The target is an ATP synthase F1 complex delta/epsilon subunit N-terminal domain-containing protein from Kiritimatiellales, possibly a single domain of it: MAKLLRVKLITPQEVAFDGTAVAVTIPAETGEMQVYQGHIPVLARIIKGIIRIENSKTFVVCFQADEGFFRVTPDEVSLLVDQVTPMSSGRS

The starting binder is a nanobody (VHH) of 126 residues: QVQLQESGGGLVQAGGSLRLSCAASERTDDIKLMGWFRQGPGKEREFAAAIRWSNGRTYYADSVKGRFTISRDNDKNTVYLQMNSLKPDDTAVYYCAAALIFIPALVPQAEEYDYWGQGTQVTVSS

The predicted pose of the binder on its target:
Amino acid sequence: MAKLLRVKLITPQEVAFDGTAVAVTIPAETGEMQVYQGHIPVLARIIKGIIRIENSKTFVVCFQADEGFFRVTPDEVSLLVDQVTPMSSGRS
Amino acid sequence: QVQLQESGGGLVQAGGSLRLSCAASERTDDIKLMGWFRQGPGKEREFAAAIRWSNGRTYYADSVKGRFTISRDNDKNTVYLQMNSLKPDDTAVYYCAAALIFIPALVPQAEEYDYWGQGTQVTVSS
Repeated sequence: MAKLLRVKLITPQEVAFDGTAVAVTIPAETGEMQVYQGHIPVLARIIKGIIRIENSKTFVVCFQADEGFFRVTPDEVSLLVDQVTPMSSGRS
Repeated sequence: QVQLQESGGGLVQAGGSLRLSCAASERTDDIKLMGWFRQGPGKEREFAAAIRWSNGRTYYADSVKGRFTISRDNDKNTVYLQMNSLKPDDTAVYYCAAALIFIPALVPQAEEYDYWGQGTQVTVSS
């Protein structure tokens, strides 16, 4: 059983990502934050920066994001941002 | 983990129709997208159609738009591909695919699909 987060990245216009991840890196107001499954609950503000979603060790998706908010539970990450632009998806 | 089983392939005359089915095994937890790719003789595998599981939105390659219709049965984890007005160029092995992620721009990209069926042959004679 993989230790996975359920992740949604949502804008007013569309769902930009819906799936699972081993890690999510978020440009939080208090500093860059990396979240794995089992993280304590968090509700915090996103500042402009790069959201990195590591679906697996071989697949990573990055989004340039404007400001927003994110919510973490041990099994879920929800990110609500005003705008996102896909930057790249990397496979190694 | 997830197993995909295609059915419905076969031989058909040009202008005819076929309906493909693909059922996912009971080990699916979080499929976001299901669809069909095809590979003709000597050609690269190409996207045909997909359906987003949560809301039923459909996506089609230009080469099949208007002739193929993808649909789903959420209760059975099953997707269908109704293929009408078939042409000899539609001859291919059709692969069912399922993805655990949904990224709108990447729907046609084979690399985004996590599970694949064994394929079912569709042959369209003139």

The site consists of the target's strand residues K8, E14 through T20, N55, F59, V61 and S89, with K57 in a loop. In the starting design, the binder's K32 (CDR1) and R52 (CDR2) form salt bridges with target D18. From CDR3, F102 makes a backbone-to-backbone hydrogen bond with D18, while I101, I103 and P104 pack against the target's A16, F17, F59 and V61. Numbering is sequential along each chain, not by an antibody scheme. All structures and binding outcomes here are computational estimates, and none has been measured.

Trial 1 makes E112M in CDR3, and the modelled interface improves greatly. The glutamate packs on target F59 and forms a salt bridge with target R91, whereas the methionine has no steady contact in this model. Binder I103 gains packing on target F63. Removing a charge beside an aromatic patch may help the loop settle, though the residue's own contacts do not explain the gain. E112M is carried forward.

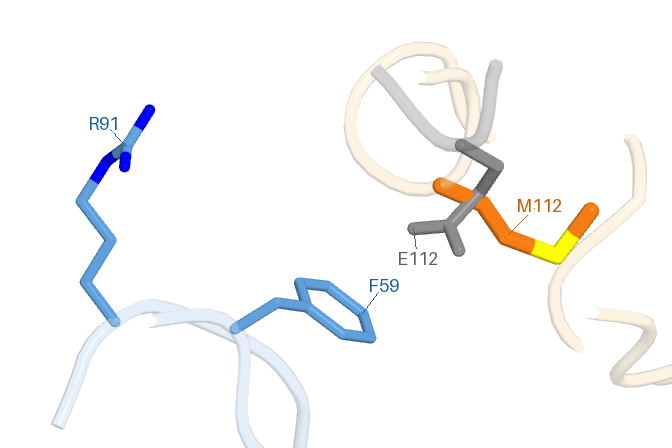
E112M is shown with target F59 and R91, with the old side chain gray, the new one orange and target residues blue, as in all close-ups. Dashes in these pictures mark polar contacts in a single prediction; the text goes by what most predictions agree on, which may be fewer bonds.

Trial 2, F102Y in CDR3, leaves predicted binding about the same as in the best design so far. Both residues pack on target D18 and hydrogen-bond to its backbone through their own. The added hydroxyl finds no partner, and F102 stays.

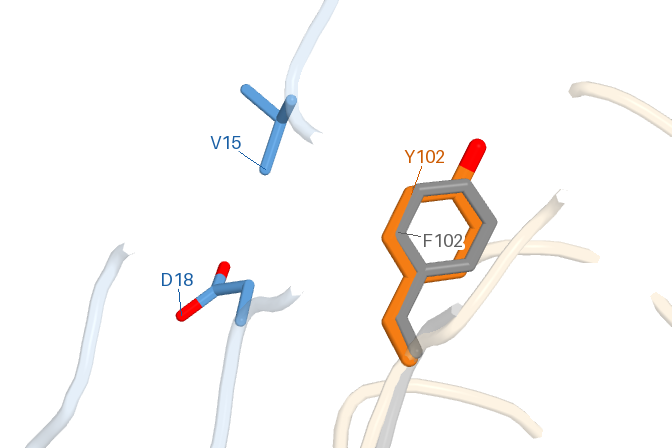
F102Y is shown with target V15 and D18.

In trial 3, R52Y in CDR2 is predicted to strengthen binding. The arginine's salt bridge to target D18 gives way to a hydrogen bond, and the tyrosine packs on both D18 and V15. Binder F102 also gains packing on V15, while I101 loses target F59 and I103 loses target F63. Tyrosine probably suits this spot because it serves both a carboxylate and a nonpolar neighbor. It joins M112 in the best design so far.

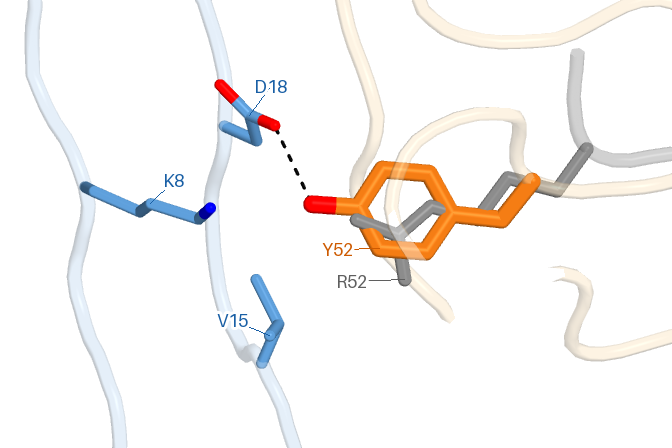
R52Y is shown with target K8, V15 and D18.

Trial 4 tests I103V in CDR3, and the modelled interface is essentially unchanged. Isoleucine packs on target F17 and V61, while the shorter valine reaches only F17. The V61 contact therefore appears dispensable, but shortening brings no benefit and I103 is retained.

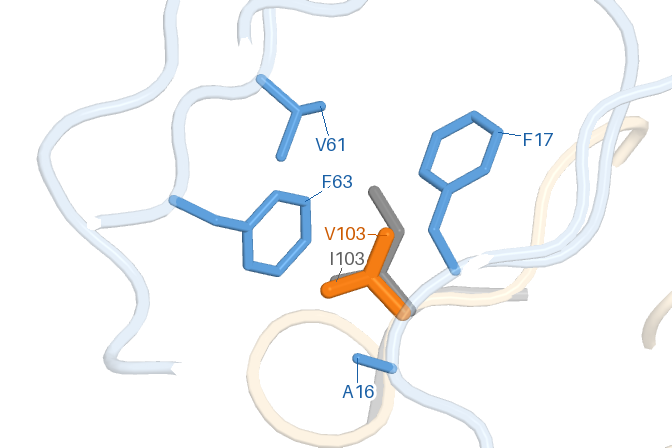
I103V is shown with target A16, F17, V61 and F63.

With S54Y in CDR2, trial 5 is less likely to bind, by the model. The serine hydrogen-bonds to target K8, but the tyrosine makes no lasting contact. Binder K32 loses its salt bridge to target D18, and Y52 loses its D18 hydrogen bond and V15 packing. New CDR3 contacts with target F59 and P86 do not compensate. The ring may be too bulky for this position, and S54 stays.

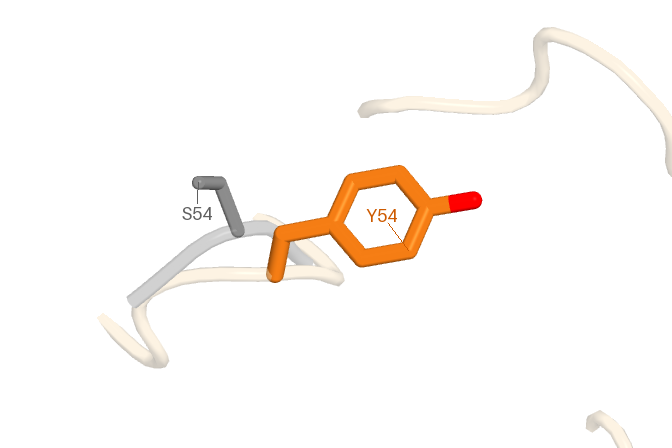
S54Y is shown with the old binder laid onto the new pose, with no target residue near enough to draw.

Trial 6 introduces K32E in CDR1, and the modelled interface deteriorates sharply. The lysine packs on target D18 and pairs with its charge, while the glutamate has no stable contact. The binder shifts, Y52 lets go of target V15 and D18, and CDR3 picks up target F59, P86 and S89. Repulsion between the glutamate and D18 is the likely cause. K32 is retained.

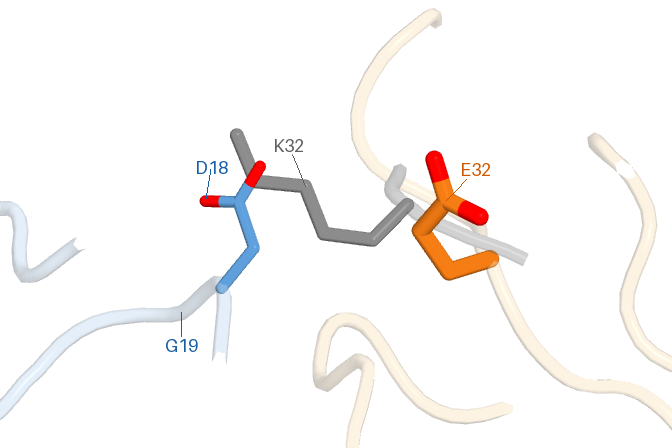
K32E is shown with target D18 and G19.

In trial 7, Y52W in CDR2 is predicted to weaken binding greatly. Tryptophan keeps neither the tyrosine's packing on target V15 and D18 nor its hydrogen bond to D18. The salt bridges from binder K32 to D18 and from binder D114 to target K57 also go, as CDR3 gains contacts with target F59, P86 and S89. A larger ring without the hydroxyl seems a poor fit, and Y52 stays.

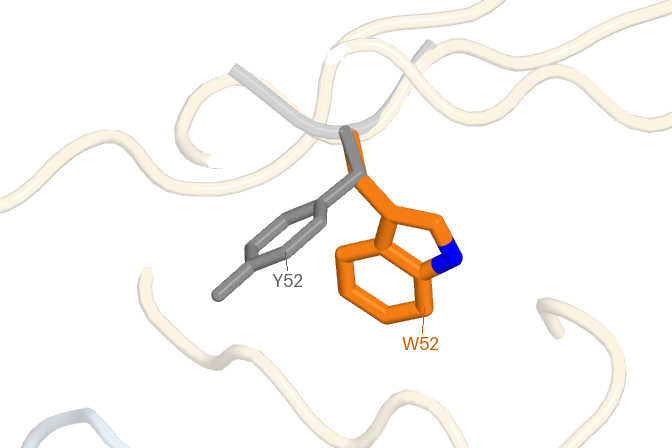
Y52W is shown with the old binder laid onto the new pose, with no target residue within drawing range.

Trial 8 makes I101V in CDR3, and the modelled interface improves. Isoleucine packs on target F17 and N55, and valine on F17 alone. A lost contact does not itself explain the gain, although the smaller side chain may sit more comfortably beside the polar N55. V101 joins Y52 and M112 in the best design so far.

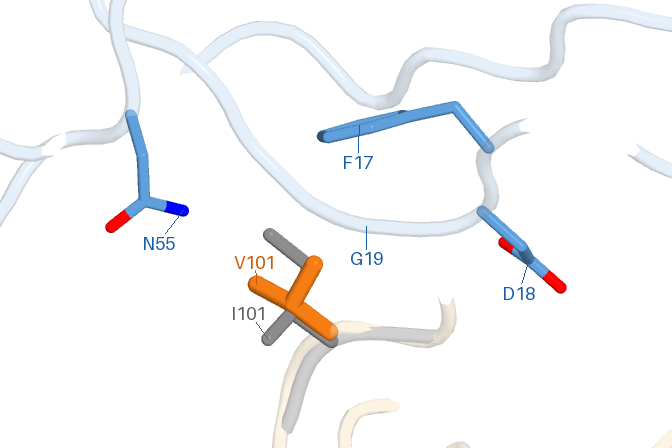
I101V is shown with target F17, D18, G19 and N55.

L100W in CDR3, trial 9, makes the design much less likely to bind, by the model. The leucine only grazes target D18, G19 and T20, and the tryptophan grazes D18 and G19. Yet the binder moves: K32 and Y52 lose their polar links to D18, Y52 leaves target V15, and CDR3 gains target F59 and P86. Position 100 may matter more for shaping the loop than for direct contact. L100 is kept.

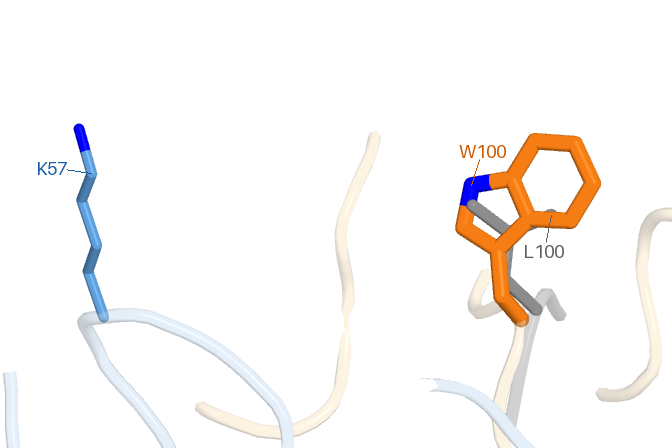
L100W is shown with target K57.

Trial 10 applies Y52W again, now alongside V101, and the modelled interface deteriorates markedly. The tryptophan again fails to take over the tyrosine's contacts with target V15 and D18, while binder A105 gains packing on target P86. The preference for tyrosine thus holds with either residue at 101, and Y52 remains.

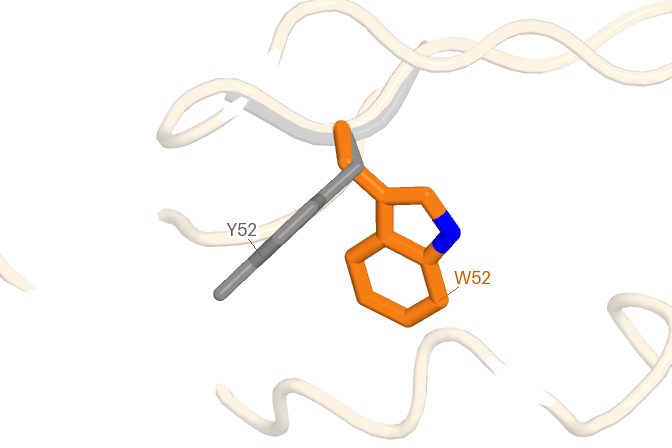
Y52W is shown in the V101 design, with the old binder laid onto the new pose and no target residue close enough to draw.

In trial 11, P104T in CDR3 is predicted to weaken binding. Proline packs on target V15 and A16. Threonine instead packs on target E14, hydrogen-bonds to the V15 backbone and makes a backbone-to-backbone hydrogen bond with A16. Binder A105 gains target P86, but M112 loses the packing on target F59 that it has in the best design so far. Proline's rigidity and nonpolar contact are probably worth more than the added hydrogen bonds, and P104 stays.

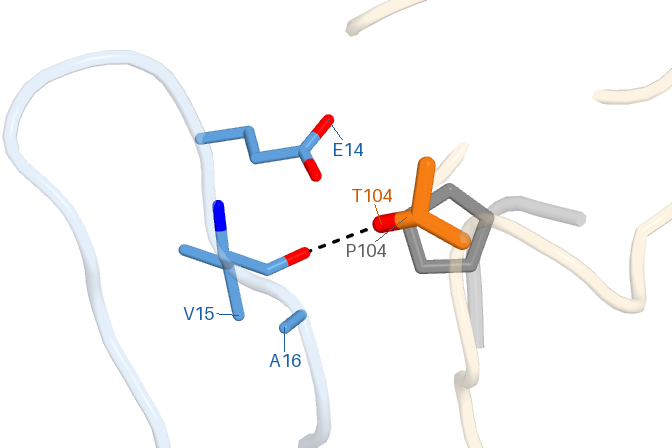
P104T is shown with target E14, V15 and A16.

Trial 12, R57K in the binder's CDR2, has no appreciable effect on predicted binding. Neither side chain touches the target steadily, and the positive charge is preserved. The substitution is not carried forward.

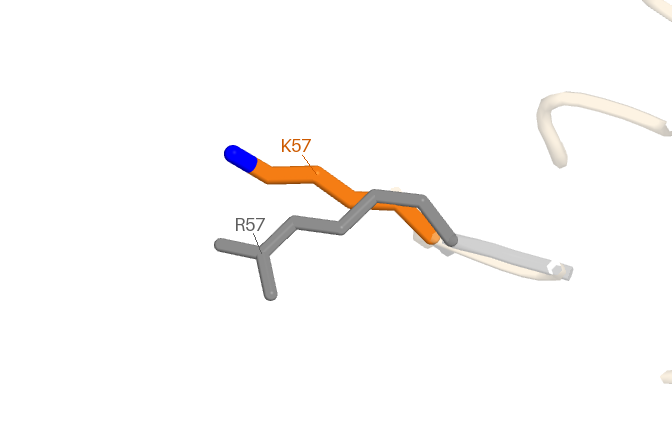
Binder R57K is shown, with no target residue near enough to draw.

Trial 13 tests F102W in CDR3, and the design is far less likely to bind, by the model. Tryptophan keeps the packing on target V15 and D18 and the backbone bond to D18, and adds a hydrogen bond to the V15 backbone. Only binder I103's packing on target F59 is lost, so the contacts hardly explain so large a drop. Since tyrosine is tolerated in trial 2, the wider double ring may strain the fit. F102 is retained.

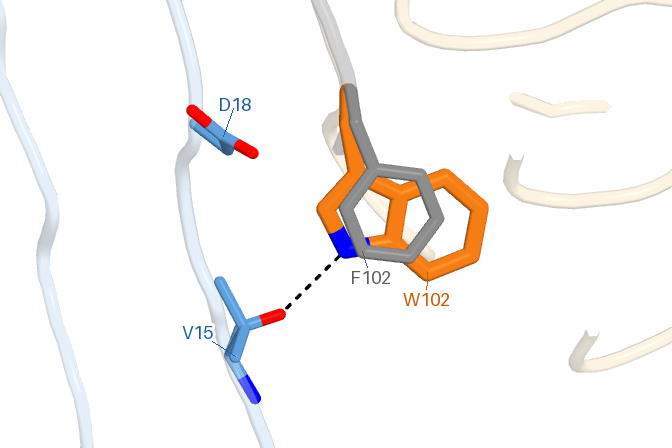
F102W is shown with target V15 and D18.

With D114N in CDR3, trial 14 leaves the modelled interface about level with the best design so far. The aspartate's salt bridge to target K57 disappears, and the asparagine only brushes target R91. That charge pair appears to contribute little when a residue of similar shape takes its place. D114 stays.

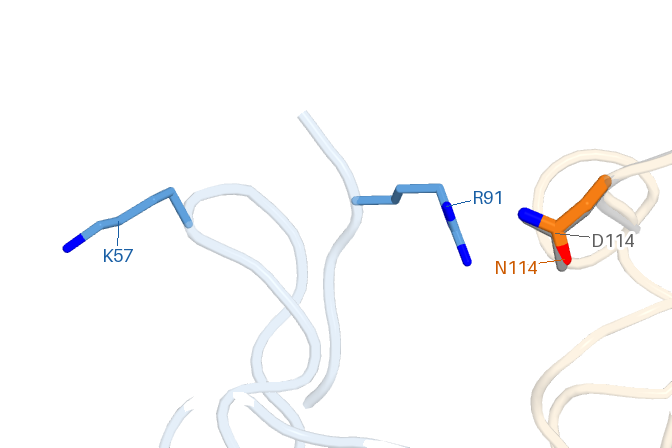
D114N is shown with target K57 and R91.

In trial 15, L100I in CDR3 is predicted to weaken binding substantially. The leucine's light touch on target D18, G19 and T20 shrinks to D18 alone. As with tryptophan, binder K32 and Y52 lose their polar links to D18, Y52 leaves target V15, and CDR3 gains target F59 and P86. Isoleucine is the same size as leucine but branches nearer the backbone, which suggests that shape matters here and not just bulk. L100 is kept.

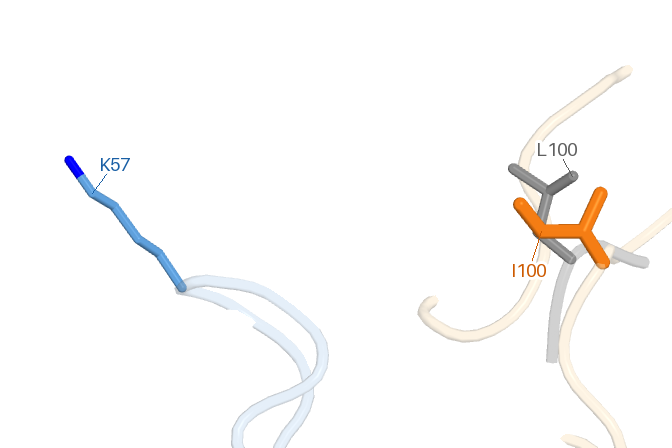
L100I is shown with target K57.

Trial 16 makes D114S in CDR3, and the modelled interface deteriorates greatly. Serine loses the salt bridge to target K57 and forms no steady contact. Binder Y52 stops packing on target V15 and D18, and F102 leaves V15. A new backbone hydrogen bond from binder L100 to target T20, and packing on target N55 and F63, do not make up for this. Because asparagine also loses the salt bridge without penalty, serine more likely fails to support the loop's conformation. D114 remains.

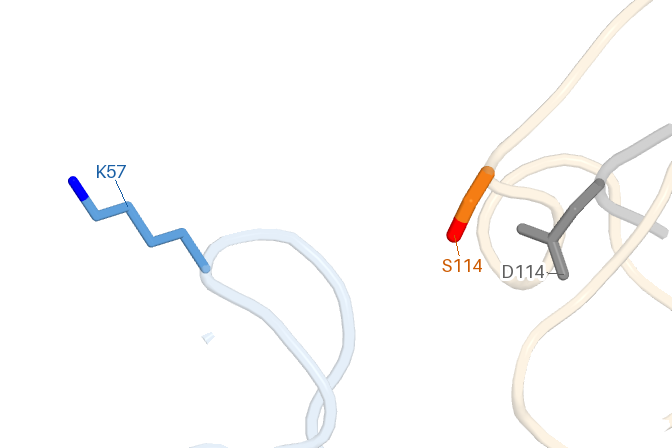
D114S is shown with target K57.

Trial 17 restores the starting residue in CDR2 with Y52R, which is predicted to weaken binding greatly. Arginine regains the salt bridge to target D18 but gives up the tyrosine's packing on V15 and D18. Binder F102 also stops packing on both, while V101 gains target G19. In line with trial 3, this suggests that Y52 helps seat F102 in a way that a charge pair does not. Y52 stays.

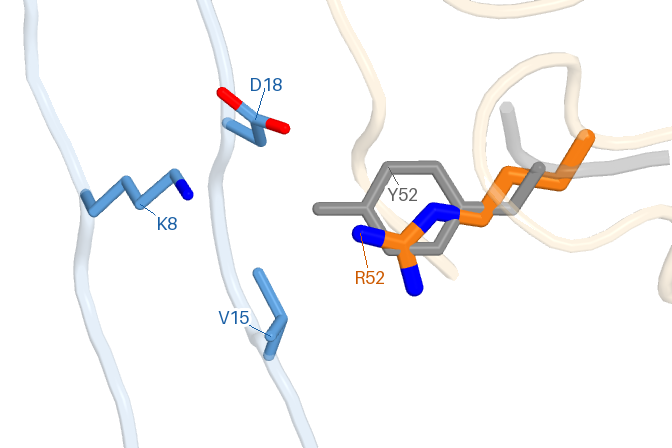
Y52R is shown with target K8, V15 and D18.

The best design overall carries R52Y, I101V and E112M. Its interface is modelled with confidence, and it is far more likely to bind than the starting design, by the model. Its sequence is: QVQLQESGGGLVQAGGSLRLSCAASERTDDIKLMGWFRQGPGKEREFAAAIYWSNGRTYYADSVKGRFTISRDNDKNTVYLQMNSLKPDDTAVYYCAAALVFIPALVPQAEMYDYWGQGTQVTVSS

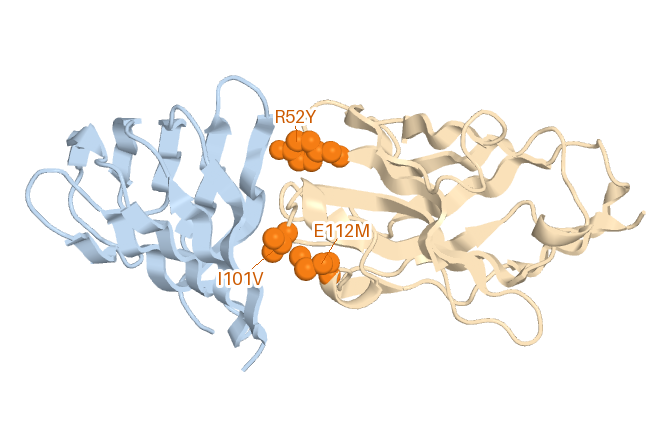
The whole final complex is shown with the target pale blue, the binder pale orange and the side chains that differ from the start as orange spheres.

The predictions favor a binder anchored on the target strand from V15 to D18. Target D18 is best met by a positive lysine at binder position 32, a hydrogen-bonding tyrosine at 52 and the backbone of residue 102, with the rings of Y52 and F102 also covering target V15. The neighboring nonpolar surface favors compact hydrophobic side chains: binder V101 on target F17, I103 on F17, F59 and V61, and P104 on V15 and A16. Methionine is preferred to glutamate at 112, beside target F59. Tyrosine at 102 and valine at 103 are tolerated, each tested alone. The models also favor keeping serine at 54, leucine at 100 and aspartate or asparagine at 114, the last two positions probably for loop shape.

The predictions disfavor a negative charge at 32, arginine at 52, tryptophan at 52, 100 or 102, tyrosine at 54, isoleucine at 100, threonine at 104 and serine at 114. Extra hydrogen bonds or salt bridges do not by themselves improve predicted binding, and new contacts around target P86 and S89 do not replace a close fit on V15 and D18.